# Substitutions in a minibinder against a PemK-family transcriptional regulator

The target is a PemK-family transcriptional regulator from Bacillota.

Target sequence: MIVEGNGFTIERGDIYLIELNGAAGEKIRQPVLVIQNDVGNRFCQSVIVVPLFPNLRLKHLLLGVMIKAGGGNGLATDHIALFTQIRTIDKSFFHRDNYLGQLDRMVMRRVDEAIKLSLGLSTVQRLQTKQQLSKKWRMLTNPEGKSPERRSI

Starting binder sequence: QYDSSDEEIEEMMKKDLELLLEILEEKGKDGEHKEKSKIIKEAAIESVKTDGESLKDYLAKEGIDLFEFLSN

The predicted pose of the binder on its target:
């Protein structure tokens, strides 16, 4: 989608190398994956992203997704996208000069599932089951509650 | 970020495994999911121990899409 002039647009699936300040004030160059939809990319002042990390031991985390270098994504080495660290970055940090590339559709399908899991977006079947149990409890005590079931997760 | 210490990564992995095991215990109460939850639980513990192939990749070779399973 064309969102900004000059032929530069921020699109979902893009990877940018963003310059951030570290905890001690040092400059850190952090690859990030854009996960915000393209309407948001066009109209919002912030961009929703997921950081990419080169330490491949993070592949063992449930919400770590392997991004292999290649396929036009602009990464020099393999990275792990870590979906417990979804964050927003001001749109002014994104330029043509720090664009790395874009993920292919197959990888973005795995990204989409990781987002759903990270944000607690249940399947229709799981939601229906939990809603049925919650409605039964509420009918016994008092209606109208959207509280999720008390699970440690 | 790039500066995460080994200790920080180890703590993240420990908490992540604990969370996954809790999710699998709950899913295993549903008879439809009981056997897969057991297989995944056992594989998850082994995957972390060996620091080899990730659980997700191992399960994919066994015909199990972990994210799909956990999302359903």
């Amino acid at each position: 989608m064309i969102v900004e002039g000059n032929g530069f647009t921020i699109e979902r699936g893009d990877i940018y190398l963003i310059e951030l300040n570290g905890a001690a004030g040092e400059k850190i160059r952090q690859p990030v994956l854009v996960i915000q939809n393209d309407v948001g990319n066009r109209f919002c002042q912030s961009v929703i992203v997921v950081p990419l990390f080169p330490n491949l031991r993070l592949k063992h985390l449930l919400l770590g997704v392997m991004i292999k270098a290649g396929g036009g994504n602009g990464l020099a080495t393999d990275h792990i996208a870590l979906f417990t660290q979804i964050r927003t970055i001001d749109k002014s940090f994104f330029h043509r000069d720090n664009y790395l590339g874009q993920l292919d559709r197959m990888v973005m399908r795995r990204v989409d599932e990781a987002i759903k899991l990270s944000l607690g977006l249940s399947t229709v079947q799981r939601l229906q089951t939990k809603q049925q149990l919650s409605k039964k409890w509420r009918m016994l005590t008092n209606p109208e509650g959207k509280s999720p079931e008390r699970r440690s997760i | 970020q790039y500066d995460s210490s080994d200790e920080e990564i180890e703590e993240m992995m420990k908490k992540d495994l604990e969370l996954l095991l809790e999710i699998l215990e709950e899913k295993g109460k549903d008879g439809e999911h009981k056997e897969k939850s057991k297989i995944i639980k056992e594989a998850a513990i082994e995957s972390v121990k060996t620091d080899g192939e990730s659980l997700k990749d191992y399960l994919a070779k066994e015909g199990i899409d972990l994210f799909e399973f956990l999302s359903n």

All structures and effects on binding are computed predictions rather than measurements.

## Trial 1: M13N and D16M

Together, M13N and D16M are predicted to diminish binding relative to the starting design, the first baseline. In binder helix 1, Met13 lies against target His60 and Leu61, while Asp16 contacts target Leu61 and Leu62 and hydrogen-bonds to the Leu62 backbone. The variant cannot be placed reliably, and this trial does not separate the substitutions. Neither is kept.

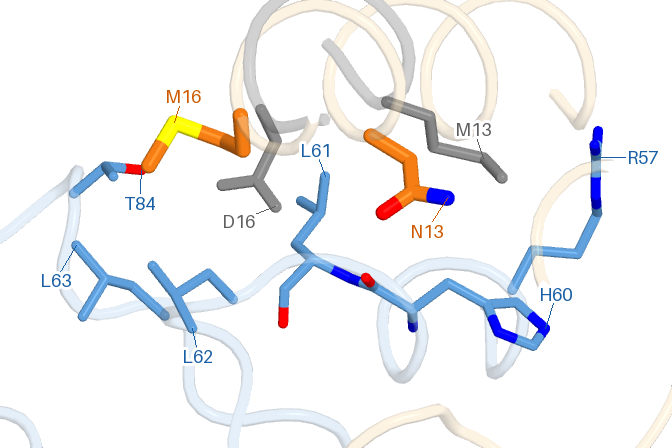
M13N and D16M overlaid on the earlier pose, with old side chains gray, new ones orange and target residues, including His60, Leu61 and Leu62, blue. Each close-up shows one of several predicted models, with close polar atoms joined by dashes; a bond that most other predictions lack is treated as absent in the text.

## Trial 2: E22D

E22D leaves predicted binding about the same and is set aside. Neither acid at this helix 1 position holds a lasting target contact. The pose shifts and binder Tyr2 reaches target Leu20 and Arg87, without evident benefit.

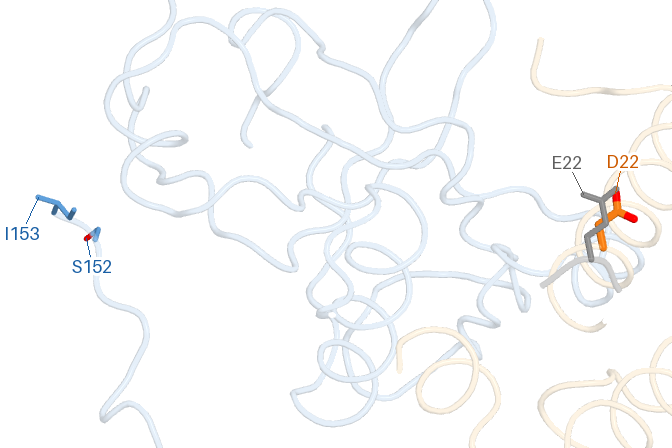
E22D with target Ser152 and Ile153.

## Trial 3: D16M

On its own, D16M is predicted to diminish binding, so binder Asp16 stays. Methionine lacks the carboxylate suited to hydrogen bonding with the backbone of target Leu62. That loss is a plausible cause, although the variant's placement is too uncertain to show its contacts.

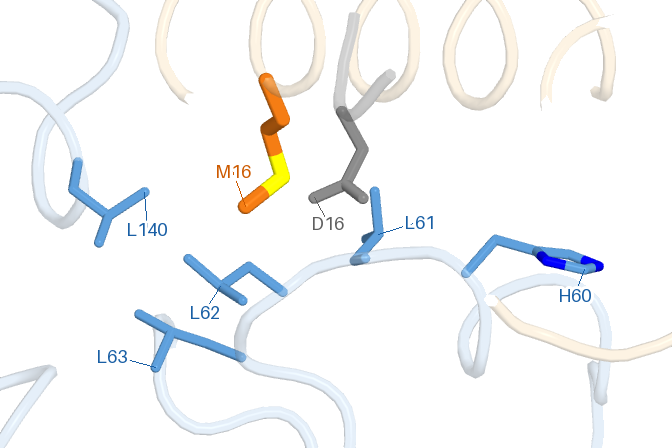
D16M with target His60, Leu61, Leu62 and Leu63.

## Trial 4: S54W

The loop substitution S54W is predicted to diminish binding and is dropped. Binder Ser54 rests against target Lys59, whereas the tryptophan variant has no dependable bound arrangement. The large indole ring may not fit this close to the target.

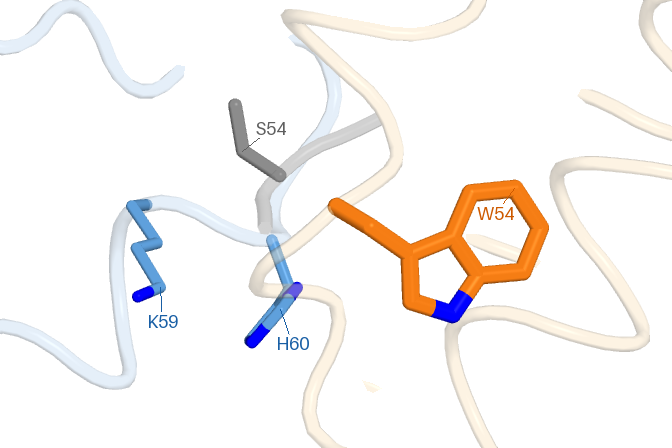
S54W overlaid on the earlier pose, with target Lys59 and His60.

## Trial 5: S54T

With S54T, predicted binding is essentially unchanged, and the baseline stands. Threonine keeps the contact with target Lys59, suggesting that a small hydroxyl-bearing side chain is acceptable here. The binder shifts and its Asp51 loses a salt bridge to target Arg57 at no apparent net cost.

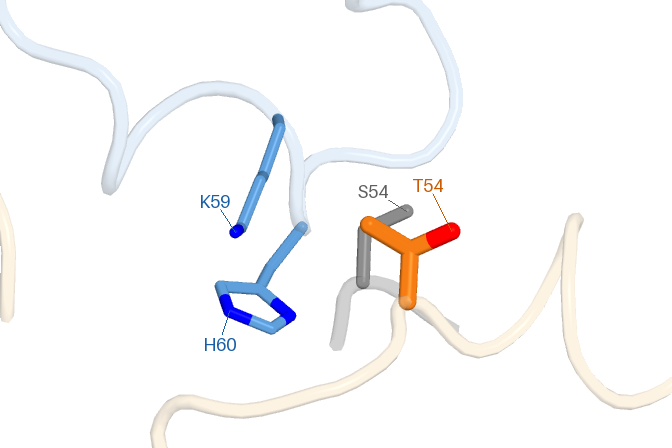
S54T with target Lys59 and His60.

## Trial 6: Y2Q

Y2Q has no clear predicted effect and is not retained. In the binder's N-terminal loop, Tyr2 leans on target Gln30, while glutamine meets target Phe53 in a shifted pose. The aromatic ring appears dispensable.

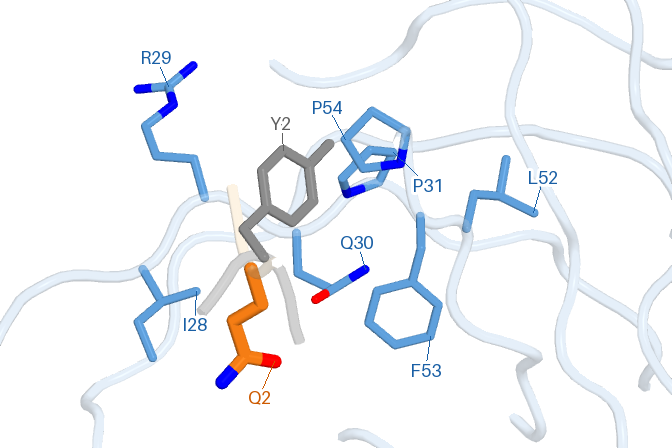
Y2Q with target residues including Ile28, Gln30 and Phe53.

## Trial 7: S4F

S4F is predicted to boost binding and enters the baseline. Ser4, in the binder's N-terminal loop, has no persistent partner. With phenylalanine the pose adjusts, and the ring settles against target Phe53, Leu58 and Leu82. The gain probably comes from covering a hydrophobic patch that serine is too short and polar to use.

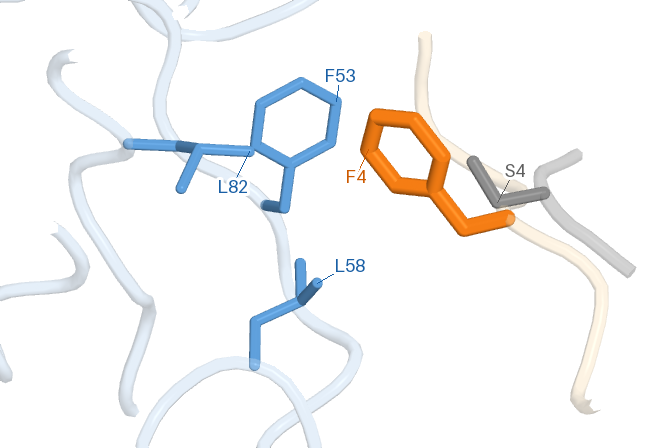
S4F with target Phe53, Leu58 and Leu82.

## Trial 8: L70S

In helix 4, L70S is predicted to diminish binding and is discarded. Binder Leu70 contacts target Leu62 and Leu117, but serine reaches only Leu117 and offers it little nonpolar surface, the likely cause. New contacts elsewhere, including a salt bridge from binder Asp65 to target Arg110, do not compensate.

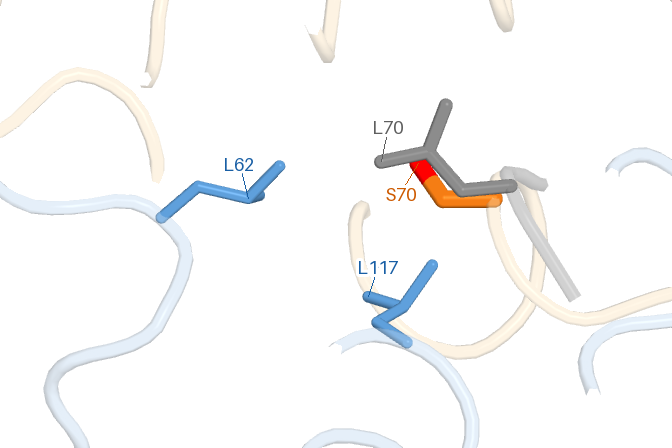
L70S with target Leu62 and Leu117.

## Trial 9: Y2L and L70F

Combining Y2L and L70F makes little difference to predicted binding, and neither is carried forward. Binder Leu2 only grazes target Gln30 and Phe53. Binder Phe70 keeps the contact with target Leu117, although both it and binder Phe67 lose touch with target Leu62. Hydrophobic bulk at position 70 may therefore matter more than reaching Leu62, unless the substitutions offset each other.

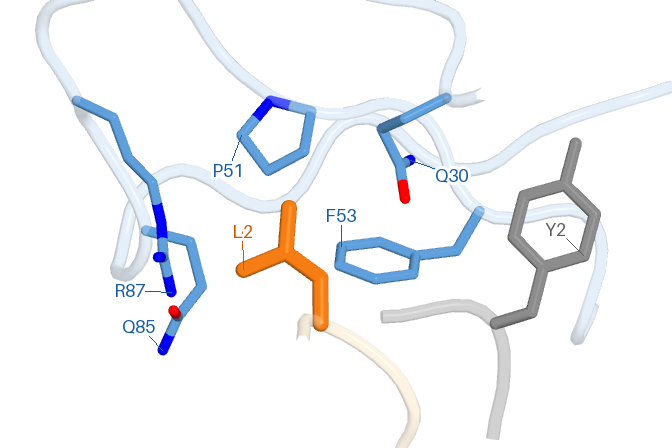
Y2L with the old binder overlaid on the new pose, near target Gln30, Phe53 and Arg87.

## Trial 10: D16Y

D16Y is predicted to diminish binding sharply and is rejected. Tyrosine still lies against target Leu61 and Leu62, but the hydrogen bond from binder Asp16 to the Leu62 backbone is gone. Taken with D16M, this suggests that extra nonpolar surface cannot replace a short acceptor, perhaps because covering a backbone amide without pairing it is costly.

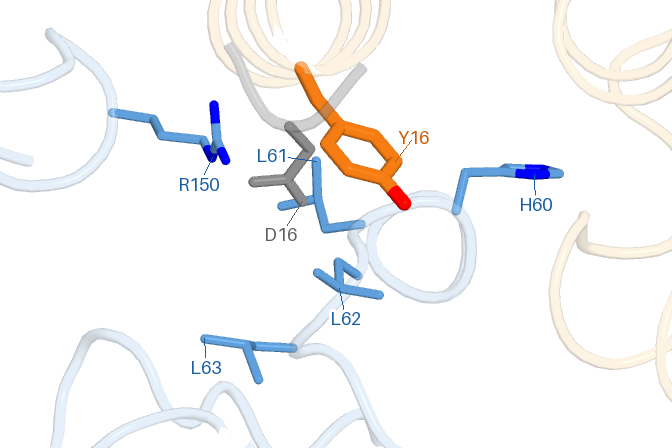
D16Y with target residues including His60, Leu61 and Leu62.

## Trial 11: S71N

A boost in binding is predicted for S71N, which joins S4F in the baseline. Ser71, in binder helix 4, hydrogen-bonds to target Glu113 and, backbone to backbone, to target Thr123. Asparagine keeps these bonds, adds others to the Glu113 backbone and to Thr123, and contacts target Leu117 and Ser122. Its longer amide side chain can both donate and accept hydrogen bonds, which probably outweighs binder Leu70 losing contact with target Leu62.

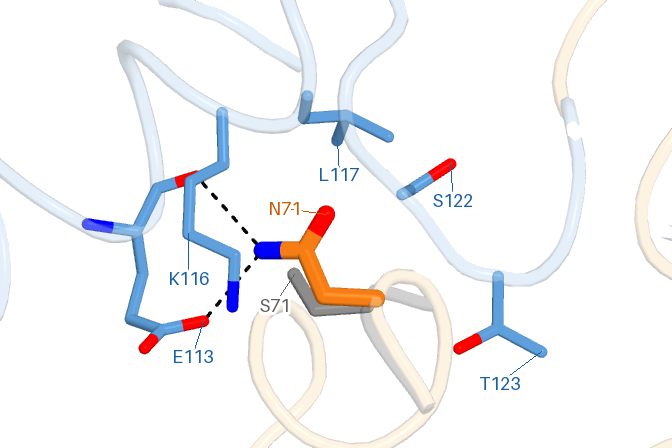
S71N with target Glu113, Lys116, Leu117, Ser122 and Thr123.

## Trial 12: E26L

Predicted binding holds steady with E26L, and the baseline is unchanged. Glu26 in binder helix 1 merely brushes target Gln131, and leucine does the same with target Gln128. Binder Asn71 loses its hydrogen bonds to target Thr123, which suggests that they contribute little.

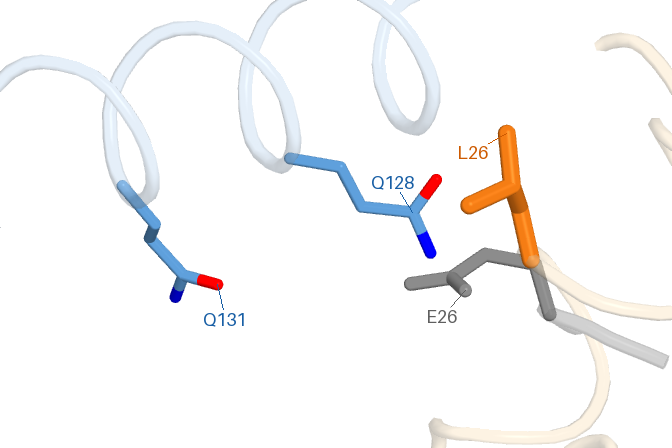
E26L with target Gln128 and Gln131.

## Trial 13: M13L

M13L is predicted to be roughly neutral and is not adopted. Leucine covers target His60 and Leu61 as methionine does, consistent with their similar size and hydrophobicity. Binder Leu20, Leu66 and Leu70 gain contact with target Leu62, while binder Ile9 parts from target Leu58.

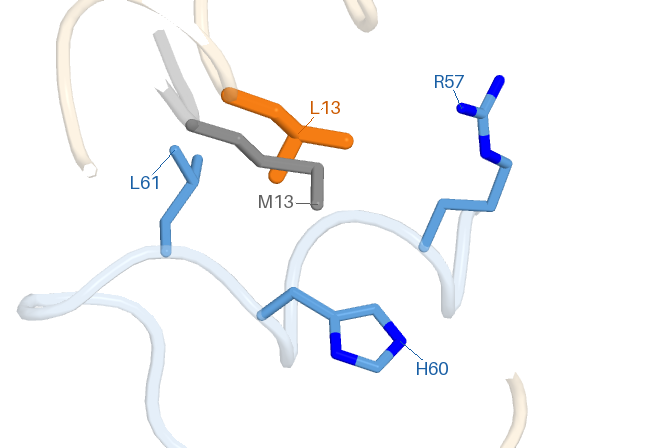
M13L with target Arg57, His60 and Leu61.

## Trial 14: Y2I

No appreciable change in binding is predicted for Y2I, so tyrosine stays. In this baseline binder Tyr2 only skims target Phe53, and isoleucine sits just as loosely by target Ile28, Gln30 and Phe53. The position appears peripheral.

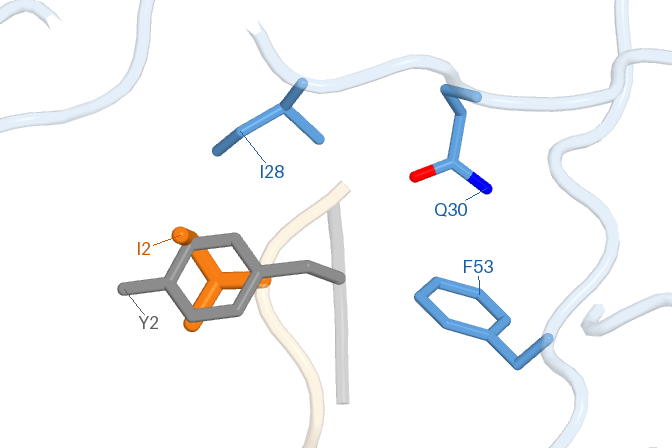
Y2I with target Ile28, Gln30 and Phe53.

## Trial 15: E26Q

E26Q is predicted to leave binding much as it is and is not kept. Acid and amide alike make only glancing contact with target Gln131, so the charge seems unimportant. Closer contact between binder Tyr2 and target Phe53 brings no evident gain.

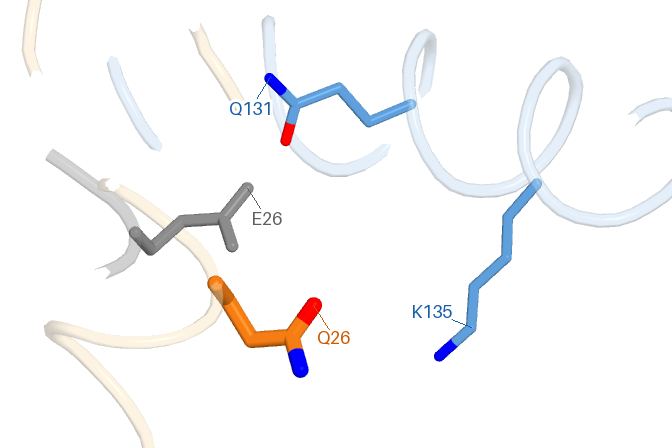
E26Q with target Gln131 and Lys135.

## Trial 16: E10D and F67Y

The pair E10D and F67Y is predicted to boost binding, and both enter the baseline. In binder helix 1, Asp10 preserves the salt bridge that glutamate makes with target Arg57. In helix 4, Tyr67 retains the phenylalanine's contacts with target Leu62, Val65, Arg110, Glu113, Ala114 and Leu117, and adds a hydrogen bond to the Leu62 backbone. The new hydroxyl is a plausible source of the gain, but neither substitution is tested alone.

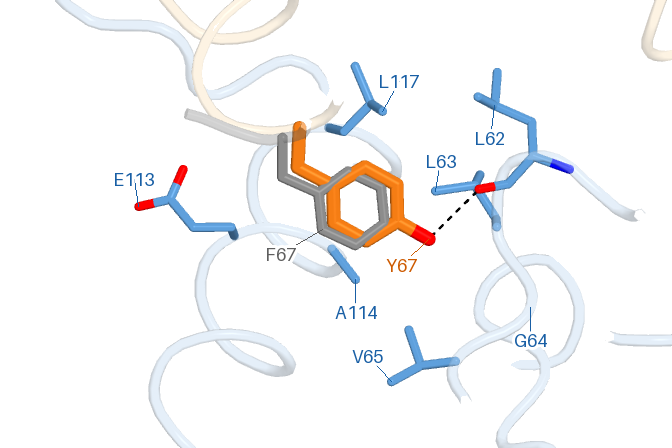
F67Y with target residues including Leu62, Val65, Glu113 and Leu117.

## Trial 17: D6K

The charge reversal D6K scarcely alters predicted binding and is set aside. Asp6 in binder helix 1 forms a salt bridge with target Arg57, which lysine hardly reaches. The contacts do not explain why this loss is tolerated, though binder Asp10 offers Arg57 another partner.

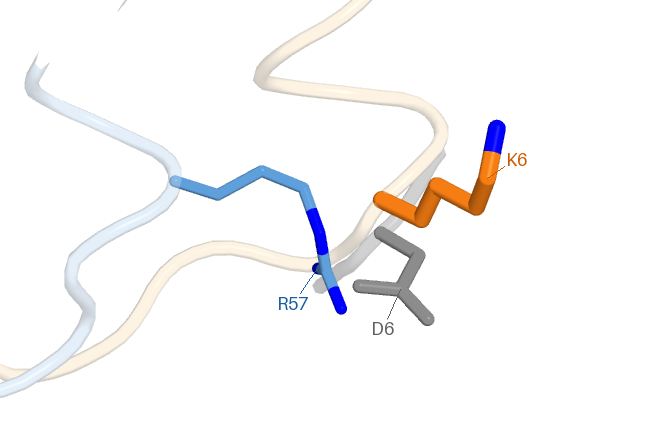
D6K with target Arg57.

## Trial 18: G52H

For G52H, predicted binding stays level with the baseline, which is retained. Gly52, in a binder loop, sits loosely by target Lys59 and His60. Binder His52 hydrogen-bonds to Lys59 through its own backbone, so the imidazole itself seems to add little. New contacts from binder Asp51 to target His60 and binder Glu26 to target Gln128 bring no clear advantage.

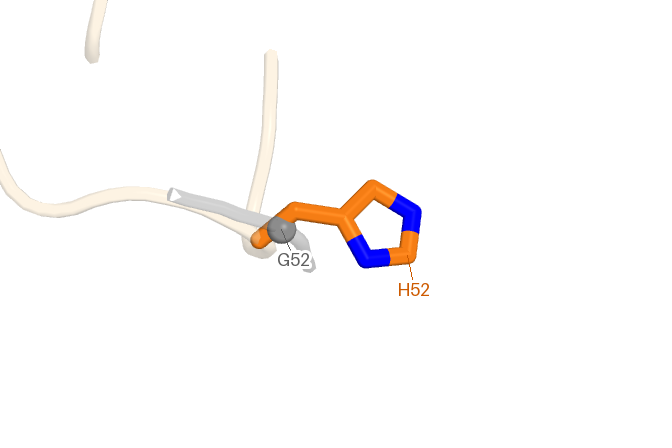
G52H, with no target residue near enough to be drawn.

## Trial 19: L70F and N71S

L70F together with N71S is predicted to diminish binding, and both are dropped. Binder Phe70 contacts target Leu117 as leucine does. Binder Ser71 still hydrogen-bonds to target Glu113 and gains a bond to target Thr123, but loses asparagine's bonds to the Glu113 and Leu117 backbones and its packing against Leu117. Trials 9 and 11 point to N71S as the likelier cause, although it is not isolated here.

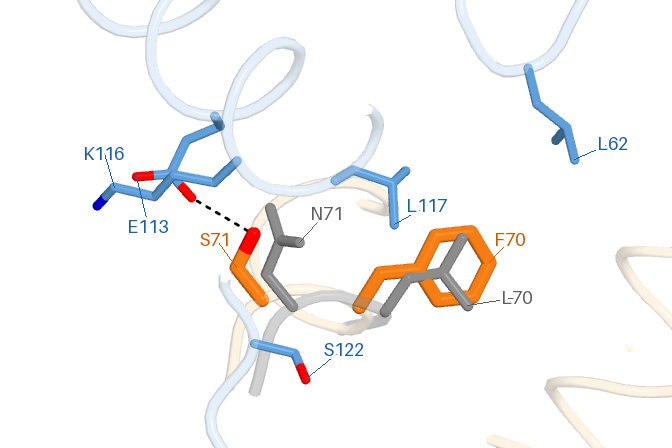
L70F and N71S with target residues including Leu62, Glu113 and Leu117.

## Final design

The best design is the trial 16 variant, carrying S4F, E10D, F67Y and S71N. Its interface is modelled with confidence, and the substitutions together are predicted to boost binding greatly over the start.

Final binder sequence: QYDFSDEEIDEMMKKDLELLLEILEEKGKDGEHKEKSKIIKEAAIESVKTDGESLKDYLAKEGIDLYEFLNN

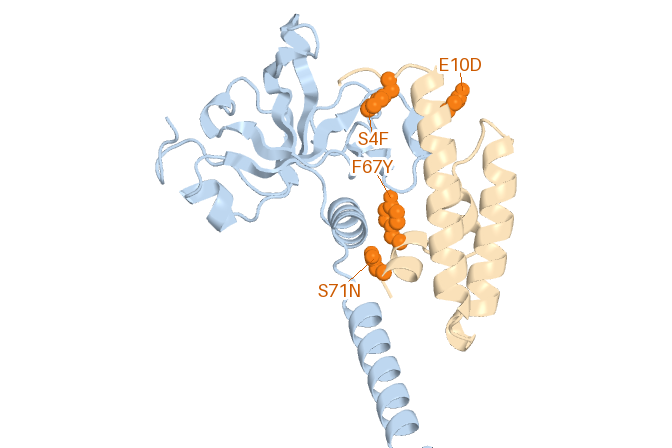
The final complex, with the target pale blue, the binder pale orange and side chains that differ from the start as orange spheres.

## What the target wants from a binder

The predictions favor hydrophobic packing combined with hydrogen bonds to the target's backbone, especially from Lys59 to Gly64. Binder Asp16, Tyr67 and the unvaried Lys56 bond to that stretch, while binder Met12 and Met13 cover target Leu61. Leucine serves about equally well at position 13.

Around this core, they favor an aromatic ring at binder position 4 against target Phe53, Leu58 and Leu82. In helix 4 they favor a ring at 67, a bulky hydrophobic residue at 70 beside target Leu117, and asparagine at 71 to reach the backbone of target Glu113 and Leu117. Either acid at binder position 10 pairs with target Arg57, and binder positions 2, 6, 22, 26 and 52 tolerate the substitutions tried.

The changes to avoid in the binder, according to the predictions, are tryptophan at 54, serine at 70 or 71, and above all a larger, more hydrophobic residue in place of Asp16.